The target is the phage gp6-like head-tail connector protein from Hyphomicrobiales.

Target sequence: MALVTVDQVNLALRLELVDADERIPDIELKISQAEDAVIDYLKKPDHGWDQTTVPGRVSAAILLVIQSLLDVADTGGLLPGLGSGDPKNPVVALLYRLRDPAIA

Starting minibinder: SDLSDEEQARLFLDVYGDDADELLRIVFEGLDPENAKLVARFLLQNAIIKNGALPDDGEEEYMRIMRVAARLYEERRAAKEAAQ

Structure prediction before any mutation:
């Protein structure tokens, strides 16, 4: 199921994780939450992707959601805005064209 | 990174294929500047890592690389049209 790894999150968000870092379980939870939210938005529960086949625009969207979940000061939250379809929401921008139309 | 700006831009175009035009428009026309920088970073990092290289660390570098990618995209499109 994992589309994004802890190593990818570490690099993209510049977290500088150490071996057995205490933050890793929380990061793993947030990866799971972000992947679920993005896949739900796309309406693709049976996508068949893995870490190597996931489209880069999808993994970029997942990383944005993870950053939002980790940022305690983020009052705008990217997840609440997904339902609105706001094109200024960068997750919406990355994902909108991939979304399954007409089956919602 | 050991890759030049042009090499990174070519990886972006190769990895994203038919999506590249839309992704460039998102970065340059669709988002406010801070979100555009983040999207550019994640898209380029994803492409560069899939090629087995380490991405650059600078935010200004990502937008510079994306400008090179936009130029190369137009050159590829023009060359394809001329061949048809």
């Amino acid at each position: 199921m994992a589309l994004v790894t802890v190593d990818q999150v570490n690099l993209a968000l510049r977290l500088e994780l150490v071996d057995a870092d205490e933050r890793i379980p929380d990061i793993e939870l947030k990866i799971s939450q972000a992947e679920d939210a993005v896949i739900d938005y796309l309406k693709k529960p049976d996508h068949g992707w893995d870490q190597t086949t996931v489209p880069g625009r999808v993994s970029a969207a997942i990383l944005l959601v993870i950053q939002s979940l980790l940022d305690v000061a983020d009052t705008g939250g990217l997840l609440p805005g997904l339902g609105s379809g706001d094109p200024k929401n960068p997750v919406v921008a990355l994902l909108y064209r991939l979304r399954d139309p007409a089956i919602a | 990174s050991d890759l030049s700006d042009e090499e990174q831009a070519r990886l972006f175009l190769d990895v994203y294929g038919d999506d590249a035009d839309e992704l460039l428009r998102i970065v340059f026309e669709g988002l406010d500047p801070e979100n555009a920088k983040l999207v550019a970073r994640f898209l380029l990092q994803n492409a560069i890592i899939k090629n087995g290289a380490l991405p650059d660390d600078g935010e200004e570098e990502y937008m510079r690389i994306m400008r090179v990618a936009a130029r190369l995209y137009e050159e590829r499109r023009a060359a394809k049209e001329a061949a048809q």

All structures and binding effects here are computed predictions rather than measurements.

The first variant is L38->I/D56->P. In the binder, L38 on helix 3 rests against target L64 and Q67, while loop residue D56 has no stable contact. Predicted affinity increases over the starting design, making this the baseline. I38 keeps the contact with target L64, and P56 grazes target R14. The contacts don't explain the gain, though proline may stiffen the loop.

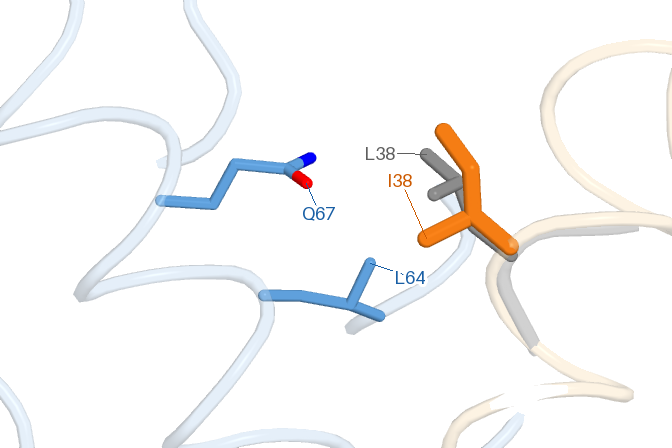
L38->I beside target L64 and Q67, with the old side chain gray, the new one orange and target residues blue. Only one of the repeated predictions is pictured each time, with dashes for its possible hydrogen bonds; the description keeps to bonds found in a majority of the models.

L43->T/D57->K changes a helix 3 leucine lying against target R57, A60 and L94, and a loop aspartate whose backbone hydrogen-bonds to target R14. One would expect it to bind about as tightly as the baseline, which stays. T43 only skims target A60 and L94, but new packing elsewhere may compensate. K57 preserves the backbone bond.

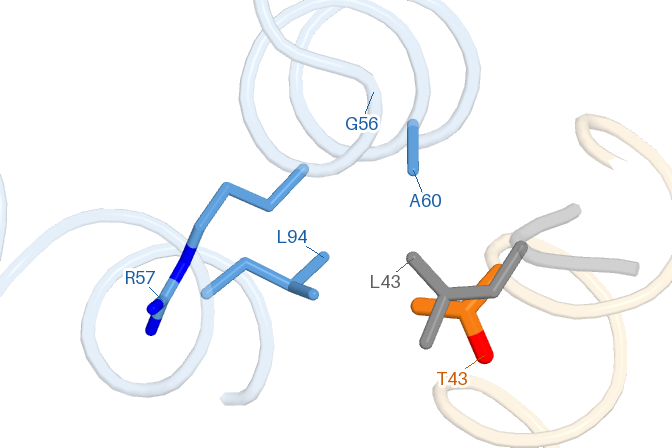
L43->T with target G56, R57, A60 and L94.

In E22->D/N46->V, the helix 2 glutamate starts out salt-bridged to target R57 and R97, and the helix 3 asparagine hydrogen-bonded to the target's S59 and G56 backbone. When these mutations are introduced, modelled binding improves, and both are kept. D22 retains both bridges, while V46 packs against target S59 and A60. That patch may prefer a compact nonpolar group, which is cheaper to bury than an amide.

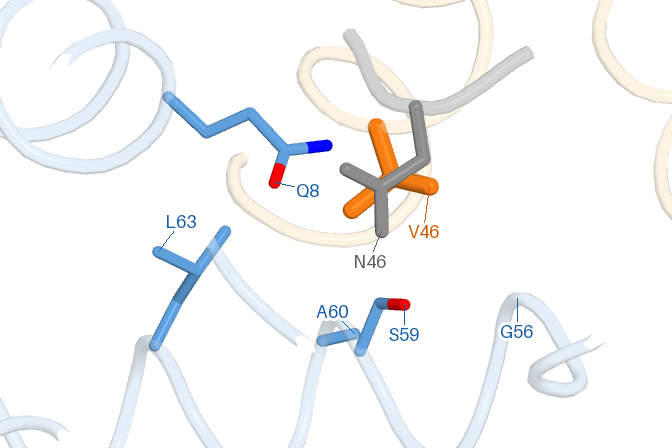
N46->V with target G56, S59, A60 and L63.

D22->Y/R41->L replaces that bridging aspartate and a helix 3 arginine that hydrogen-bonds to the target's Q67 and A12 backbone. The predicted effect on affinity is strongly detrimental. Y22 touches target R97 and bonds to the target's A93 backbone but forms no salt bridges, and L41 makes no lasting contact. Losing either set of polar interactions could be responsible.

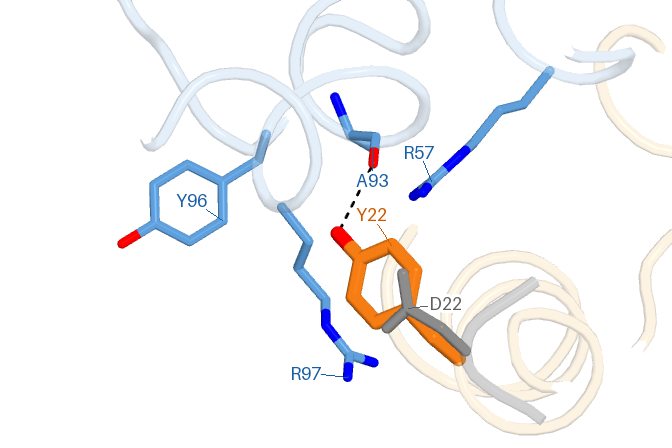
D22->Y with target R57, A93, Y96 and R97.

L23->W/V46->S alters a helix 2 leucine touching target R57 and the valine against target S59 and A60. Carrying both, the binder is predicted to be severely impaired relative to the baseline. W23 finds no stable partner and S46 only brushes the surface, so lost packing is the likely cost.

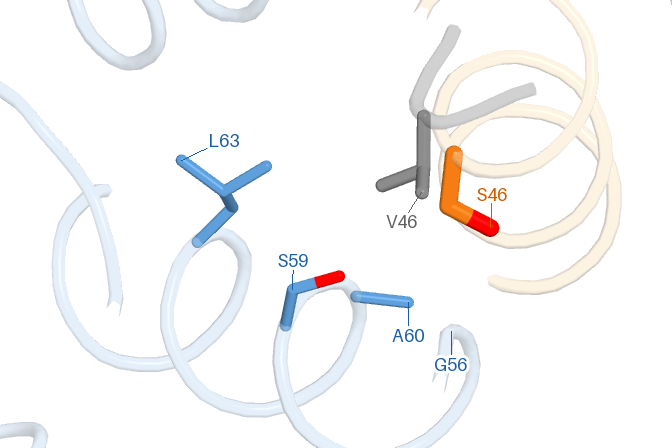
V46->S with target G56, S59, A60 and L63.

Next is D19->W/K50->H. Binder D19, on helix 2, salt-bridges target R57, and K50, on helix 3, grazes target Q51, T52 and V54. Computed binding comes out far weaker than for the baseline. W19 lies against target R57 and R97, while H50 loses touch. Aromatic packing seems a poor substitute for charge pairing here.

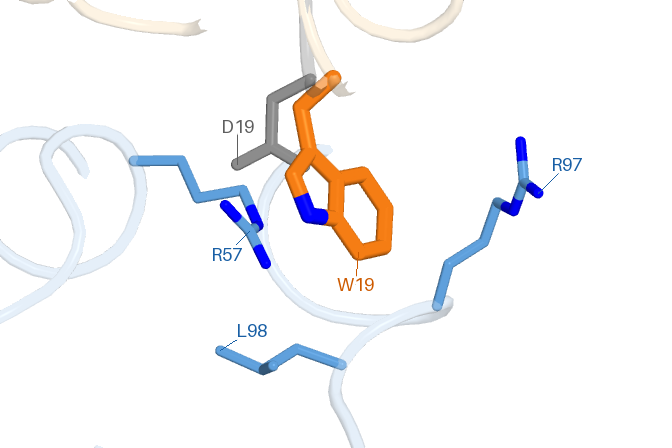
D19->W with target R57, R97 and L98.

F42->W/D57->I changes the helix 3 phenylalanine nestled among target A12, L13, A60, L63, L64 and Q67, plus the loop residue bonded to target R14. Predicted affinity decreases sharply. W42 keeps those neighbours and hydrogen-bonds to target Q67, but binder R41 loses its own bond there, and I57 loses the loop's bond. The larger ring may displace nearby side chains.

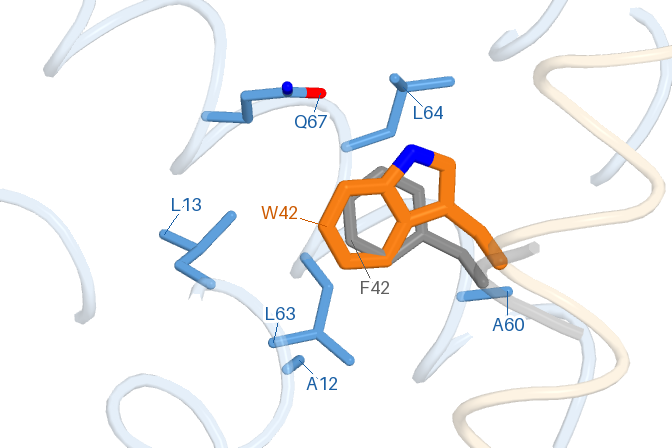
F42->W among target A12, L13, A60, L63, L64 and Q67.

L44->F/D57->Y pairs a helix 3 position lacking stable target contact with that same loop aspartate. One would expect weaker binding than the baseline's. Neither new ring engages the target, and binder P56, E59 and Y62 all lose interactions with target R14, suggesting a disturbed loop.

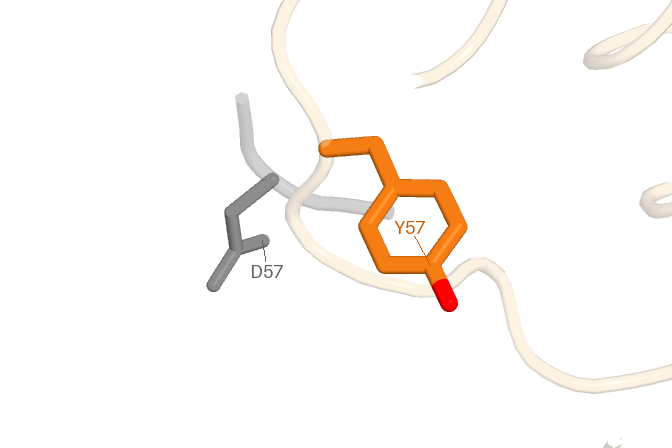
D57->Y, with the old binder overlaid on the new pose and no target residue near enough to draw.

L23->S/F42->W changes the leucine against target R57 and the nestled phenylalanine. Once they are introduced, predicted binding declines. S23 still reaches target R57, but W42 misses target A12. As in the other W42 variant, binder L31, R41 and L43 each lose a contact, hinting that tryptophan is too bulky.

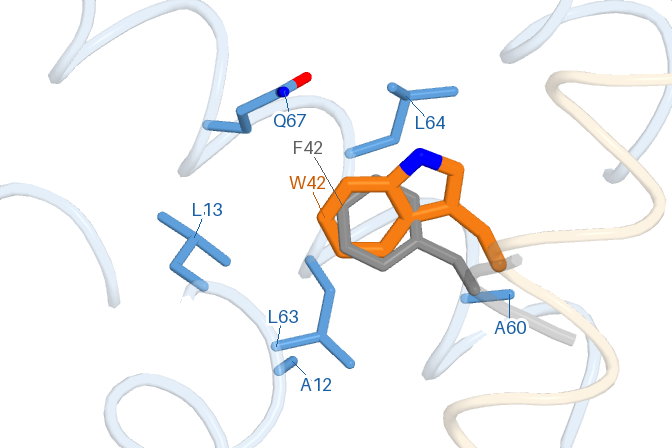
F42->W with target A12, L13, A60, L63, L64 and Q67.

D22->E/V46->S revisits the acid bridging target R57 and R97 and the valine on target S59 and A60. The computed effect is highly detrimental. E22 holds both bridges whereas S46 hardly reaches the target, making serine the likelier cause.

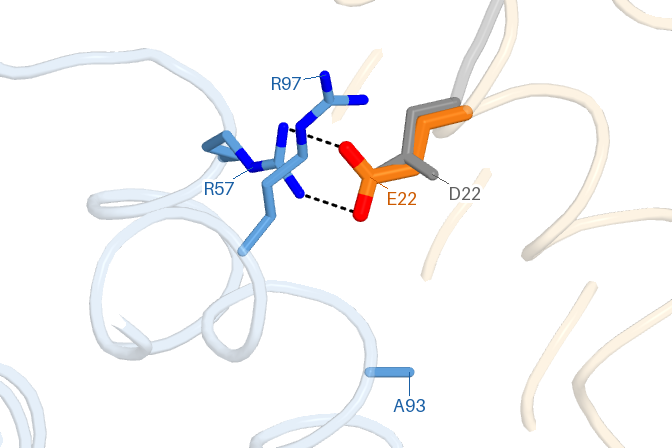
D22->E with target R57, A93 and R97.

In I38->L/Q45->E/P55->L, binder I38 starts out grazing target L64 and Q67, Q45 on helix 3 touches target A12 and bonds to its backbone, and loop residue P55 has no stable contact. With all three, the binder is improved in predicted binding and becomes the baseline. L38 packs against target L64, E45 stays on target A12 and salt-bridges target R14, and L55 leans on that same arginine. Engaging it through both charge and packing plausibly helps, though no mutation is isolated.

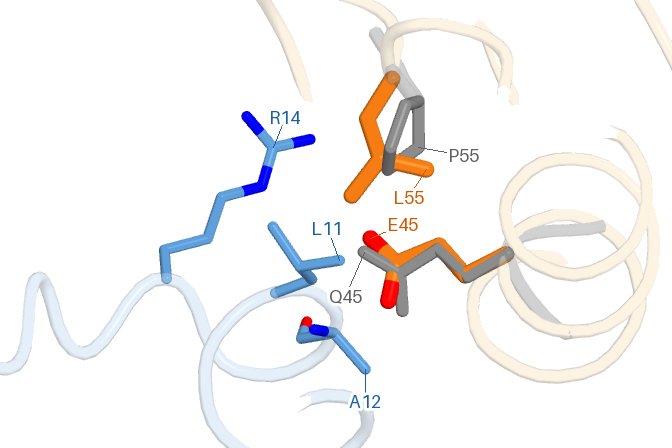
Q45->E/P55->L with target L11, A12 and R14.

Y16->L/V46->S replaces a helix 1 tyrosine lying on target G56 and the valine on target S59 and A60. Modelled binding comes out much weaker. L16 loses contact, while S46 hydrogen-bonds to the target's S59 and A60 backbone. Serine has now fared badly alongside three different mutations, suggesting that even hydrogen bonds cannot replace valine's packing.

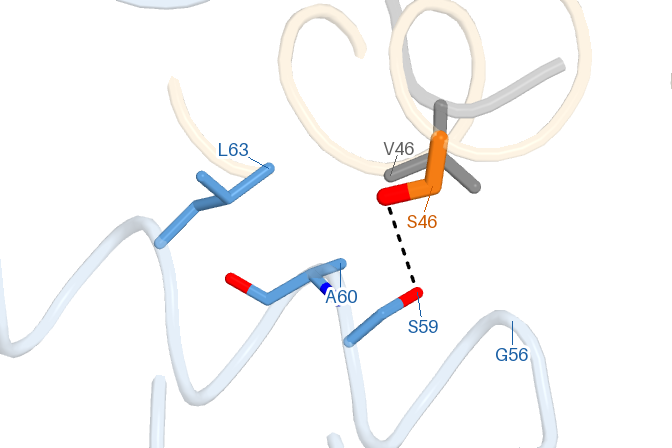
V46->S beside target G56, S59, A60 and L63.

E45->L/P56->N changes two partners of target R14: the glutamate bridges it, and the proline's backbone now hydrogen-bonds to it. Predicted affinity falls far below the baseline's. L45 packs against target L11 and A12, and N56 merely grazes target R14. The added nonpolar contact apparently cannot repay the lost polar ones.

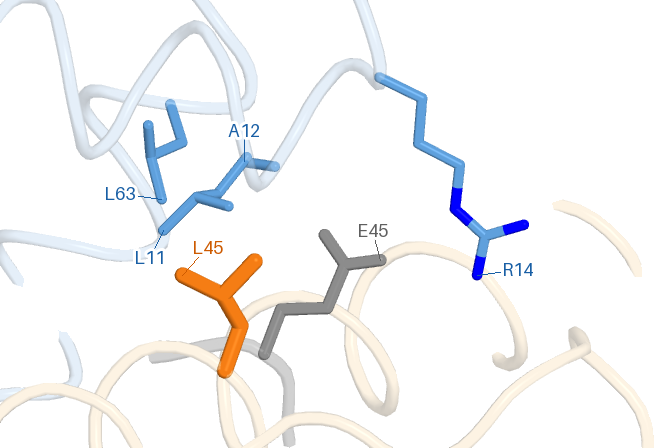
E45->L with target L11, A12, R14 and L63.

Y16->H/F42->Y swaps the ring on target G56 and the ring beside target L63 and L64. One would expect about equally tight binding, and the baseline stays. Both new rings preserve the packing, and Y42 adds a hydrogen bond to target Q67. Similar shapes probably explain the tolerance.

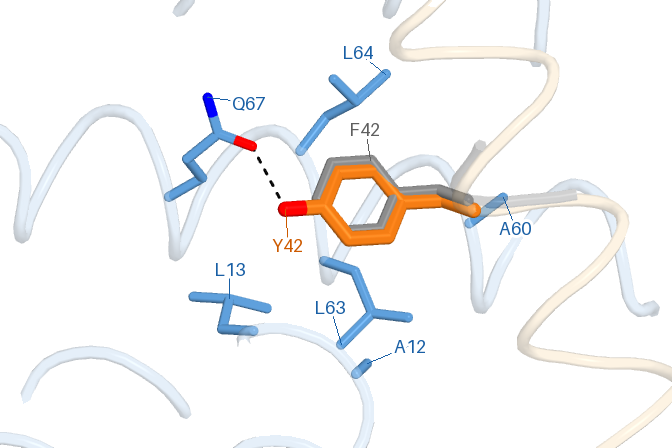
F42->Y among target A12, L13, A60, L63, L64 and Q67.

Before V39->I/R41->Y/D57->W, binder V39 on helix 3 touches target P90 and L94, R41 bonds to the target's A12 backbone, and D57 grazes target R14. When these mutations go in, predicted binding declines steeply. I39 and Y41 keep those contacts and W57 packs against target R14, so the local contacts explain little. Binder L31 and L43 lose packing, perhaps because extra bulk shifts the fit.

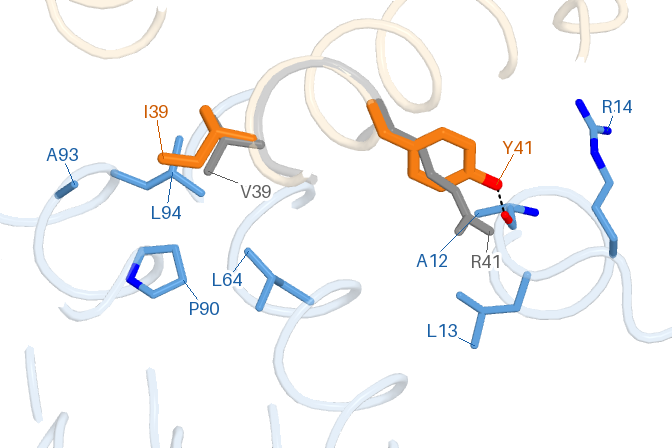
V39->I/R41->Y with target A12, R14, P90 and L94.

D22->E/K37->Y/L38->K changes the acid bridging target R57 and R97, a helix 3 lysine without stable contact, and the leucine on target L64. Essentially no effect on affinity is expected, so the baseline stands. E22 keeps both bridges, Y37 stays unengaged, and K38 skims target Q67. Either acid seems acceptable at binder position 22, and position 38 looks permissive.

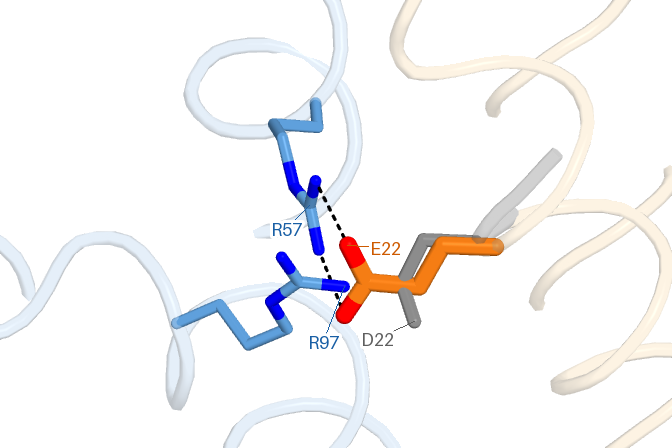
D22->E with target R57 and R97.

L55->Y/P56->W replaces the loop residues holding target R14 through packing and a backbone bond. Carrying these, the binder is impaired in predicted binding. Y55 lies on target L11 instead, and W56 only brushes target R14, so a looser hold on that arginine is the likely reason.

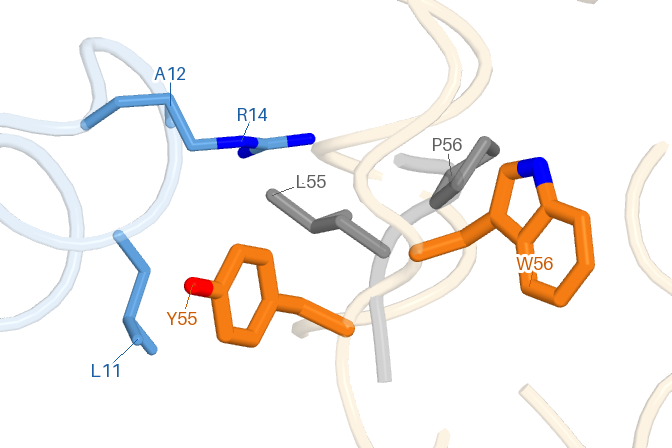
L55->Y/P56->W with target L11, A12 and R14.

The best design overall carries E22->D/Q45->E/N46->V/P55->L/D56->P, with position 38 back at leucine. It is predicted to bind far better than the start, with a confidently modelled interface.

Final sequence: SDLSDEEQARLFLDVYGDDADDLLRIVFEGLDPENAKLVARFLLEVAIIKNGALLPDGEEEYMRIMRVAARLYEERRAAKEAAQ

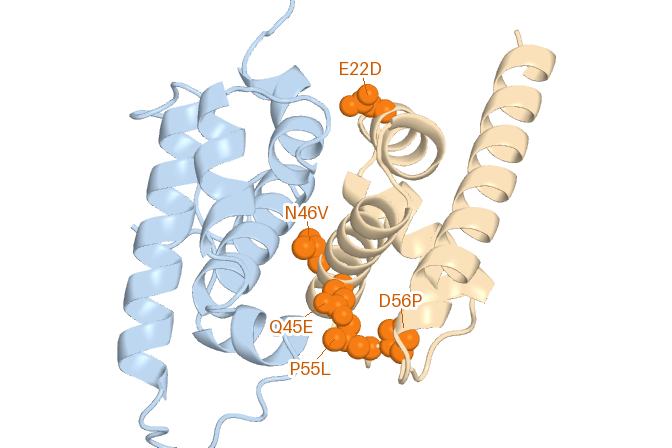
The final complex, with the target pale blue, the binder pale orange and side chains that differ from the start as orange spheres.

For this target, the predictions favor a nonpolar face on binder helix 3: phenylalanine or tyrosine at 42 among target L13, L63 and L64, and valine at 46 against target S59 and A60. Around it, they favor acids at binder 19 and 22 for target R57 and R97, and binder E45, L55 and P56 together holding target R14. Keeping binder L23, R41 and a ring at 16 also looks safest.

They disfavor serine at binder 46, tryptophan at 42, hydrophobic replacements for the bridging acids, and bulky hydrophobic residues at 56 or 57. Each of these preferences is inferred from mutations made in combination.